# Engineering a nanobody against an M15 family metallopeptidase

The starting design was a 125-residue nanobody (VHH) modeled against an M15 family metallopeptidase from Niabella, whose sequence here may represent a single domain.

Target sequence: MTDNEVLAIYGSPGNTNNFTQILAPFPLVIAWDKNVLVQKLTCHKKIAQPLLNVLKDLLSTYGKKRLRELHIDYYGGLYNLRKMRGSATRWSRHSWAIAIDLDPERNLLREDHTTARFARSEYKPMIDIFYRHGFVGYGPEQDYDWMHFEIGI

Starting nanobody: QVQLVESGGGSVQAGGSLRLSCAASGKISIFSVLGWFRQAPGKEREGVAALKRFRRKTYYADSVKGRFTVSLDNAKNTVYLQMNSLKPEDTALYYCAAAGYVLGDVLDVEKYAYWGQGTQVTVSA

Folding the sequences together gives this model.
């Protein structure tokens, strides 16, 4: 999706009237405070069901034990009102609460497929699950920011 | 189940134009990459053009850059290939293809799981 398409479908960035909470089917680890779990996630109303479906399919495909071992349950953030890094004019997709970061510690912003964890073959089912529910990953699309998944429909 | 059906093939003289269409029977939105491939007699199938839904990025084989344009009409669930300045070497069976996503080369035939049956393009000298 282009930035103009996002504005047309999801409205203004930072408009919390467009947000809702979903209950994830498993607890996620806060990636910046690993002793803290979160299960209620705030997202744009229009991605609530697709995102919940992603999380359900992740659980059914991997199970809780394997999700933890792979760090797929490491929550890196969802809503964050801010500009894209290196841009004065473009909003981060997190500003609409339509993007989720997973496991930022092992998928640093500038890592490419040779070093990012999510580029490894054991994560292909996770990437397939996101795409099946209408998301895209910056990793598969740009080969950087492998932590980032956003709505693409 | 998604089916892909190509149309718009035919015969033209060198320098002519054709527009190929690829209609999908199901939701084409589940595919992040849509591509056009071709196979000339005695040759392997090769990538011609592809479109990623992500930012509407387009990709072209060097042999067709500047002459061919890939586009998508979401409302009609159809991907197009506009072929201009056609050459005899563009003669081939043209296939539409789709993938959920592609890591690496988007013109790699092995990355695509969904294929149409093909439409013939013949360019005479």

All structures and binding outcomes were computed rather than measured. Residues are numbered sequentially along each chain, not by an antibody numbering scheme.

All three binding loops met the target. In CDR1, Ser32 rested against target Tyr131. In CDR2, Phe54 lay across target Val136, Tyr138, Glu141 and Gln142, flanked by the binder's positively charged Lys52, Arg55 and Arg56. In CDR3, Tyr101 sat against a helical surface that included target Ile127 and Tyr131, while Leu103 reached target Pro140 and Trp146.

## Round 1: V109P

Val109 in CDR3, which had no lasting contact with the target, became proline. When V109P was modeled, the complex was essentially unaffected, and the starting design was kept. Pro109 also stayed clear of the target, which probably explains the tolerance.

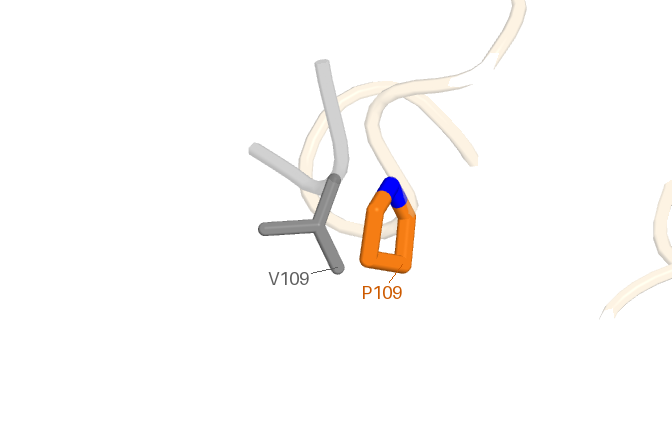
V109P, with the old side chain in gray and the new in orange; target residues, blue in close-ups, are too distant to appear here. Only one of the repeated predictions is pictured each time, with dashes for its possible hydrogen bonds; the text follows the consensus of the predictions, so the two can differ.

## Round 2: R56Q and L103P

Binder Arg56 formed a salt bridge with target Glu5, and Leu103 packed against target Pro140 and Trp146. With R56Q and L103P, predicted binding decreased, and both were discarded. The variant could not be placed reliably. Losing the charge pair could have contributed, as could replacing a projecting leucine with a backbone-constraining proline.

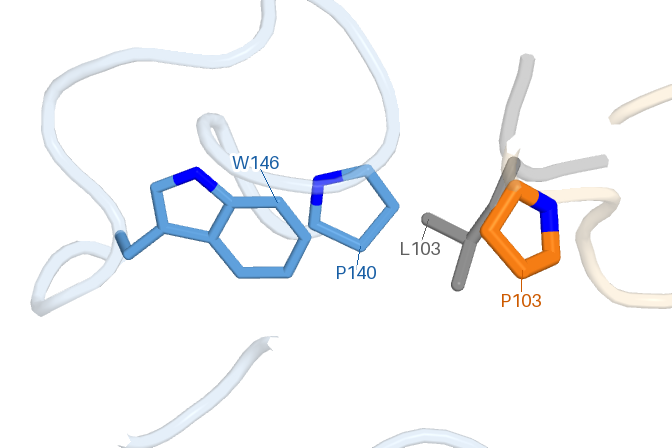
L103P beside target Pro140 and Trp146.

## Round 3: K52P and G100T

Binder Lys52 made a salt bridge with target Glu141, while Gly100 grazed target Tyr131. Together, K52P and G100T lowered the predicted affinity and were not kept. No dependable binding geometry emerged. Adding proline and removing glycine both restrict a backbone, so either might have distorted its loop.

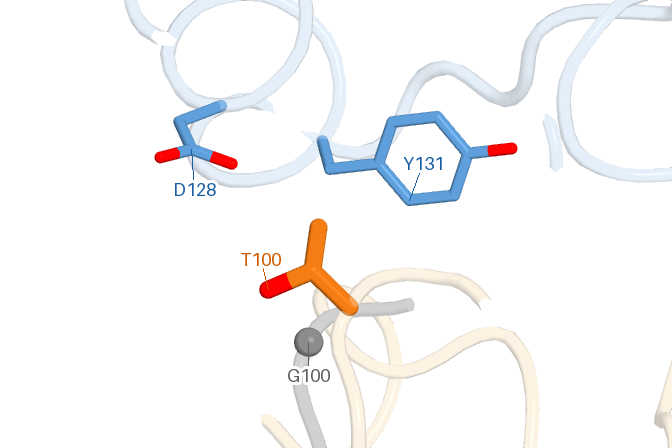
G100T beside target Asp128 and Tyr131.

## Round 4: S29N and Y101K

Ser29 in CDR1 only brushed target Ile153. Binder Tyr101 contacted target Ile127, Asp128, Tyr131 and Pro140, with a hydrogen bond to Asp128. Modeling S29N with Y101K destabilized the complex, so the starting design stood. The new contacts were uncertain, but a flexible, charged lysine would plausibly be a poor substitute for a ring on this partly nonpolar surface.

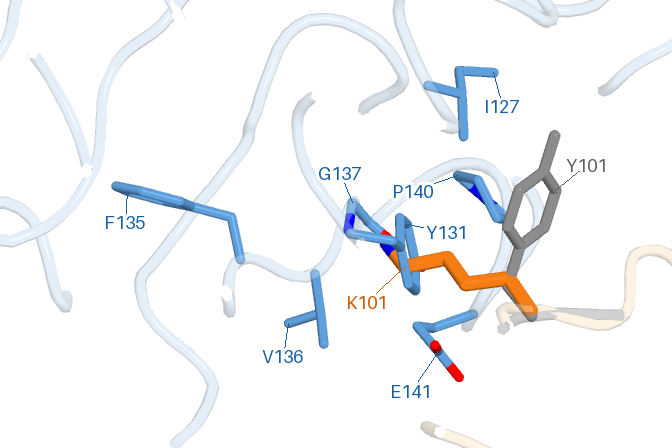
Y101K overlaid on the earlier pose, among target residues including Ile127, Tyr131 and Pro140.

## Round 5: S32E and F54Q

Binder Ser32 touched target Tyr131, and Phe54 covered target Val136, Tyr138, Glu141 and Gln142. With S32E and F54Q, binding was expected to decrease, and the pair was dropped. The variant's position was unresolved. Glutamine may have given up useful aromatic packing, or the added glutamate may have been repelled by target Glu141.

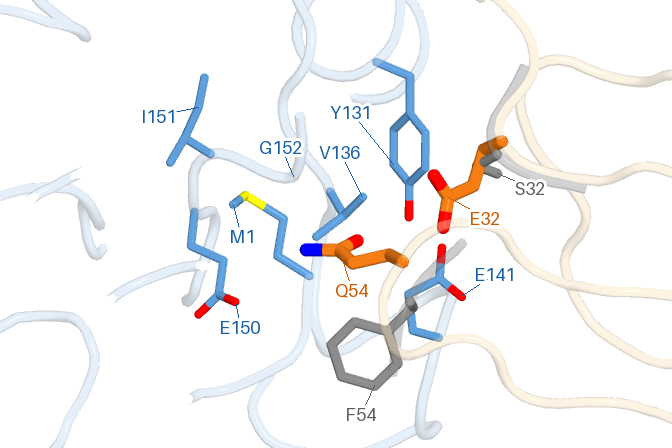
F54Q and S32E overlaid on the earlier pose, near target residues including Tyr131, Val136 and Glu141.

## Round 6: F54A and Y101L

These mutations removed two binder rings, Phe54 from the patch around target Tyr138 and Tyr101 from the patch around target Asp128. The change reduced predicted affinity and was set aside. No trustworthy pose was found. Alanine probably left much of its patch uncovered, and a leucine side chain cannot hydrogen-bond, but the two effects could not be separated.

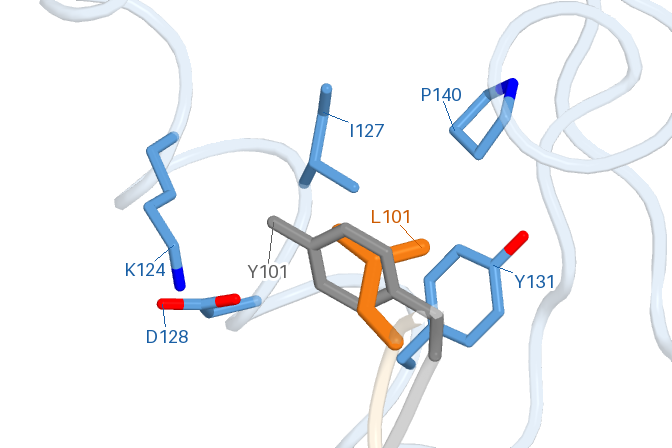
Y101L overlaid on the earlier pose, with target Lys124, Ile127, Asp128, Tyr131 and Pro140.

## Round 7: Y101N

Binder Tyr101, with its ring packing and hydrogen bond to target Asp128, was next changed alone. When Y101N was modeled, the complex was destabilized, leaving the starting design as the best so far. Although the variant had no well-defined pose, the loss could be assigned to this position. Asparagine can form hydrogen bonds, so the tyrosine's reach and broad ring probably mattered.

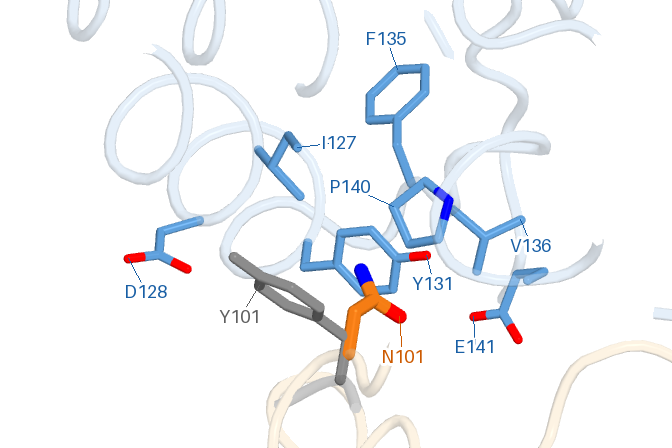
Y101N overlaid on the earlier pose, near target residues including Ile127, Asp128, Tyr131 and Pro140.

## Round 8: R55N

Binder Arg55 lay near target Arg90 and Arg93, which share its positive charge. With R55N, binding was expected to increase, and the variant became the best design so far.

Asn55 lightly touched target Glu141 and Gln142. Binder Ser32 exchanged its packing against target Tyr131 for a hydrogen bond to Glu141, and binder Lys52 lost its salt bridge to that glutamate. The neutral side chain most likely relieved charge repulsion, a benefit that apparently outweighed the lost contacts.

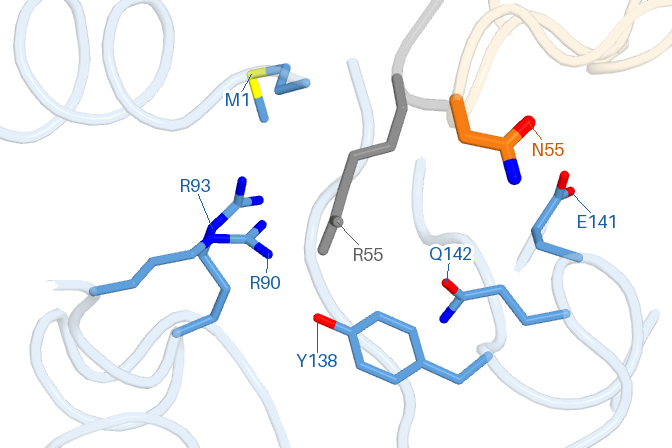
R55N among target residues including Arg90, Arg93, Glu141 and Gln142.

## Round 9: F54I and Y101L

In the design carrying R55N, Phe54 still covered the patch around target Tyr138, and Tyr101 packed against target Ile127, Tyr131 and Pro140 while hydrogen-bonding to Asp128. F54I with Y101L sharply decreased predicted affinity and was rejected. The new contacts could not be assigned. Both replacements were hydrophobic, suggesting that at least one site needed more than a nonpolar side chain.

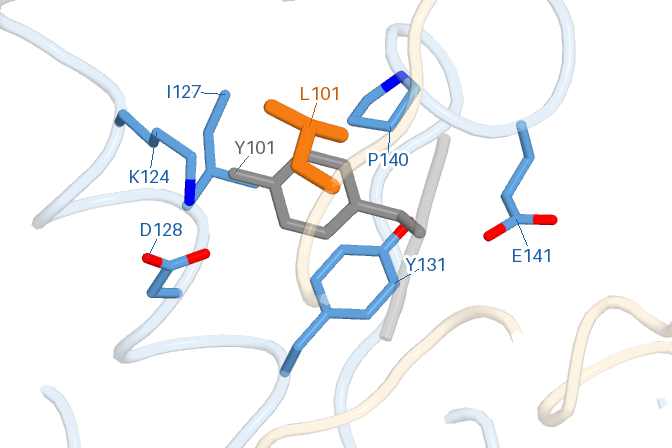
Y101L beside target residues including Ile127, Asp128, Tyr131 and Pro140.

## Round 10: L103I and E110S

In CDR3, Leu103 lay against target Pro140 and Trp146, whereas Glu110 had no persistent target partner. When L103I and E110S were modeled, the complex was greatly stabilized, and both were carried forward.

Ile103 kept the same partners, and Ser110 remained out of steady contact. Elsewhere, binder Lys52 now packed against target Glu141, and binder Tyr101 gained a hydrogen bond to target Lys124. Isoleucine's branching near the backbone, or the removal of a negative charge, may have settled the loop differently. The contacts did not fully explain so large a gain or show which mutation produced it.

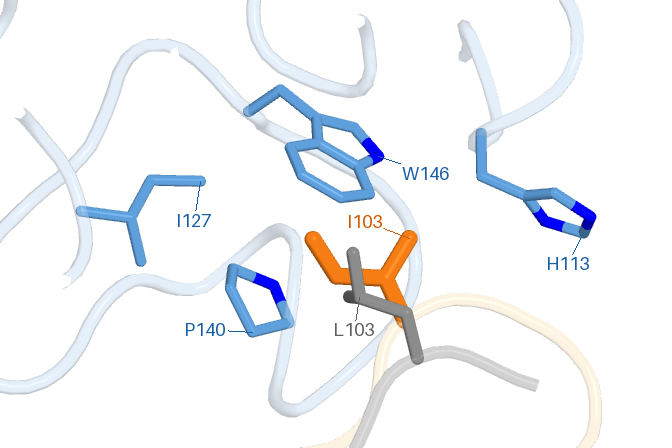
L103I with target His113, Ile127, Pro140 and Trp146.

## Round 11: S32G and G100R

Binder Ser32 was hydrogen-bonded to target Glu141, and Gly100 just reached target Tyr131. With S32G and G100R, binding was expected to rise above that of the best design so far, and the pair was adopted.

Gly32 had no stable target contact, while Arg100 skimmed target Tyr131, Arg132 and Glu141. Such faint contacts did not explain the improvement, although a side chain at binder position 100 may have filled some empty space.

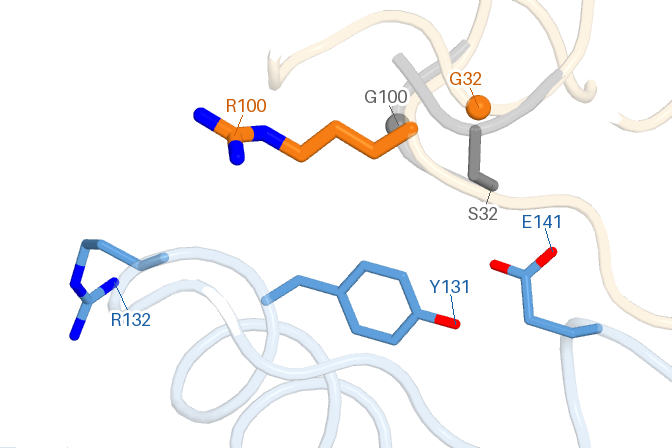
G100R and S32G with target Tyr131, Arg132 and Glu141.

## Round 12: F54R and G104T

Binder Phe54 retained its patch around target Val136 and Tyr138, and Gly104 in CDR3 made glancing contact with target His113. F54R with G104T greatly lowered predicted affinity and was discarded. The variant found no convincing placement. Arginine may have suited the nonpolar part of the patch poorly despite nearby target Glu141, or threonine may have strained CDR3.

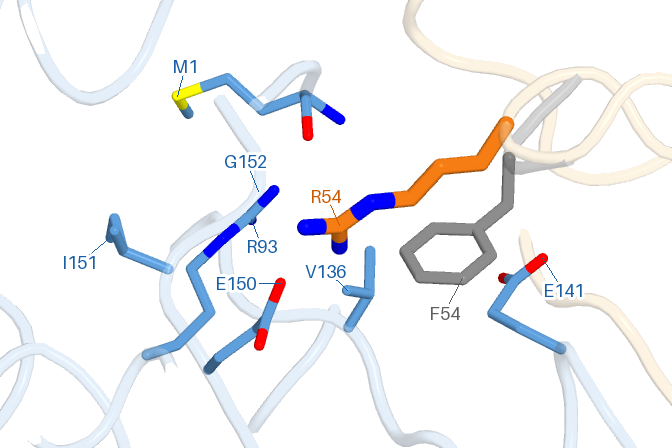
F54R overlaid on the earlier pose, near target residues including Arg93, Val136 and Glu141.

## Round 13: N55R and G104T

Binder Asn55 lightly touched target Glu141 and Gln142, as Gly104 did target His113. Modeling N55R with G104T strongly destabilized the complex, and neither was kept. The pose was uncertain, but arginine probably restored the repulsion inferred in round 8. G104T was never tested alone, so its share remained unknown.

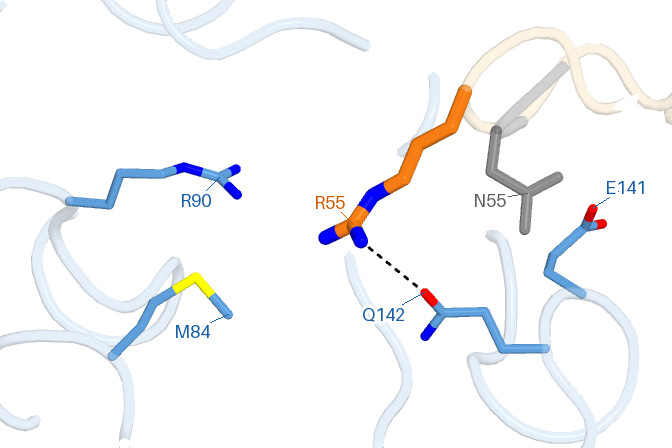
N55R with target Met84, Arg90, Glu141 and Gln142.

## Round 14: Y101N and I103L

Binder Tyr101 hydrogen-bonded to target Lys124 and Asp128 and packed against Ile127, Tyr131 and Pro140. Binder Ile103 met target Pro140 and Trp146. With Y101N and I103L, binding was expected to fall steeply, and the best design so far was retained. No reliable interface was obtained. The loss agreed with round 7, though returning to leucine may have added to it.

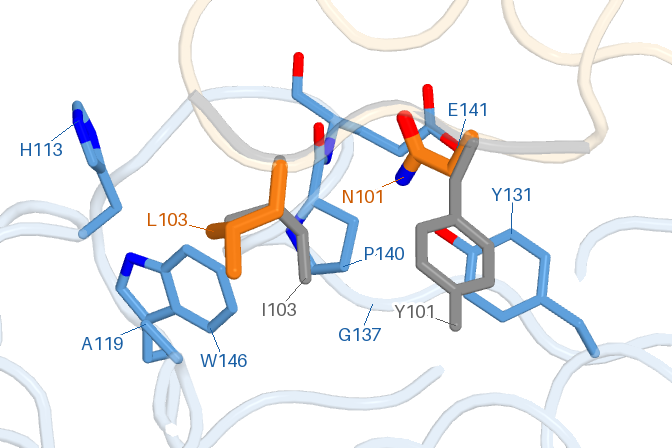
Y101N and I103L overlaid on the earlier pose, near target residues including Tyr131, Pro140 and Trp146.

## Round 15: G32S and R100L

Binder Gly32 had no steady partner, and Arg100 only skimmed target Tyr131, Arg132 and Glu141. G32S with R100L increased predicted affinity, and both were carried forward.

Ser32 packed against target Tyr131 and hydrogen-bonded to Glu141, while Leu100 packed against target Asp128, Tyr131 and Arg132. Two hydrogen bonds were lost, from binder Lys52 to the backbone of target Glu141 and from binder Tyr101 to target Lys124. With serine restored, this design differed from that of round 10 only by G100L, so the net gain since then belonged to leucine. It probably fitted well against the target's tyrosine ring and the carbon-rich stems of the neighboring charged residues.

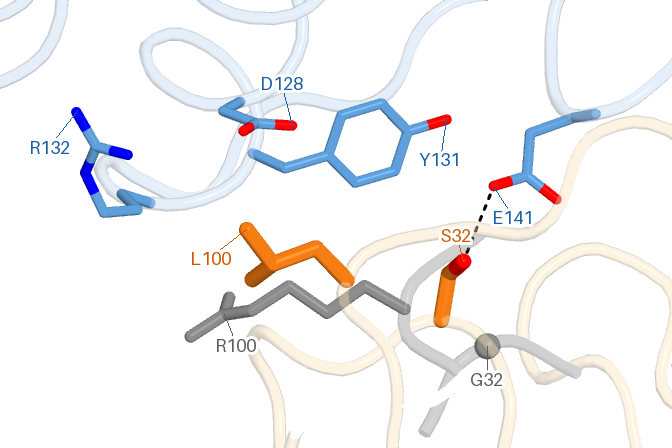
R100L and G32S with target Asp128, Tyr131, Arg132 and Glu141.

## Round 16: S32G and V102E

Binder Ser32 now engaged target Tyr131 and Glu141, and Val102 in CDR3 grazed target Pro140. When S32G and V102E were modeled, the complex was severely destabilized, and the pair was dropped. The binding geometry was unresolved. Gly32 had been tolerated in round 11, which casts suspicion on a new negative charge near target Glu141, although serine may have mattered more alongside Leu100.

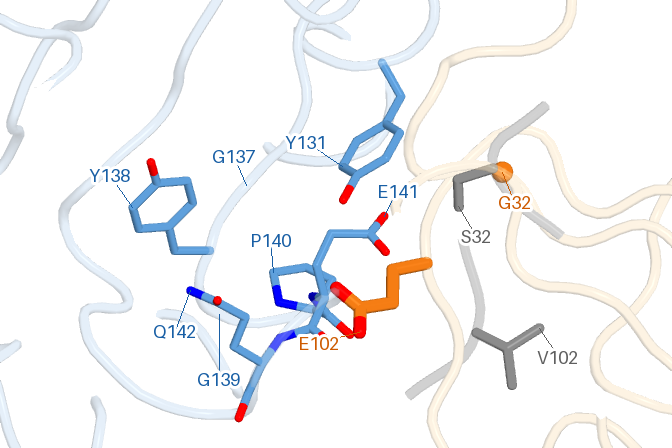
S32G and V102E overlaid on the earlier pose, near target residues including Tyr131, Pro140 and Glu141.

## Round 17: F54L

Binder Phe54, lying across target Val136, Tyr138, Glu141 and Gln142, was changed alone. With F54L, binding was expected to decrease greatly, so phenylalanine was kept. Leu54 packed only against target Glu141. Its smaller, branched side chain apparently could not span the surface that the flat ring had covered.

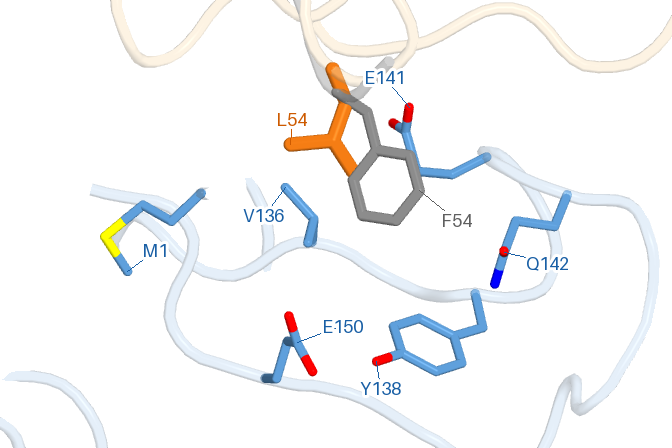
F54L among target residues including Val136, Tyr138, Glu141 and Gln142.

## The final design: R55N, G100L, L103I and E110S

The best design overall came from round 15. It was predicted to bind far better than the starting nanobody, and its interface was modeled with confidence.

Final nanobody: QVQLVESGGGSVQAGGSLRLSCAASGKISIFSVLGWFRQAPGKEREGVAALKRFNRKTYYADSVKGRFTVSLDNAKNTVYLQMNSLKPEDTALYYCAAALYVIGDVLDVSKYAYWGQGTQVTVSA

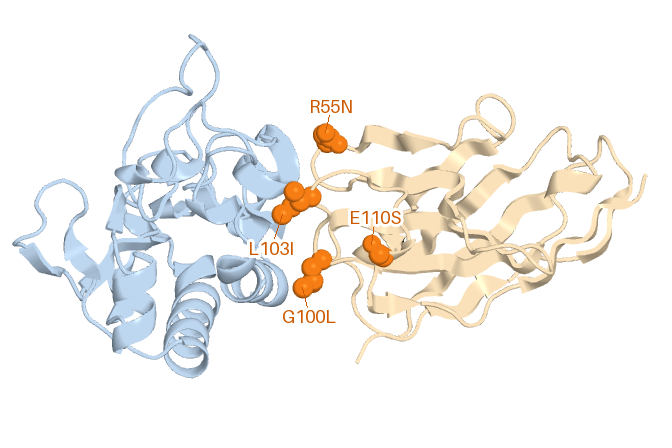
The final complex, with the target in pale blue, the binder in pale orange and side chains that differ from the start as orange spheres.

## What this target wants from a binder

The predictions favor two aromatic anchors on the binder. Phe54 spans target Val136, Tyr138, Glu141 and Gln142, while Tyr101 packs against target Ile127, Tyr131 and Pro140 and hydrogen-bonds to Asp128. Every variant that replaced either ring had weaker predicted binding.

Around these anchors, the models favor aliphatic side chains: leucine at binder position 100 against the target helix bearing Tyr131, and isoleucine at 103 against target Pro140 and Trp146, though the latter's benefit was not separated from that of E110S. A small serine fits at position 32, within reach of target Glu141, and neutral asparagine is preferred at 55.

The predictions argue most clearly against losing either ring or placing a positive charge near target Arg90 and Arg93. More tentatively, because the evidence came from paired mutations, they disfavor proline at binder position 52 or 103, glutamate at 102 and threonine at 104.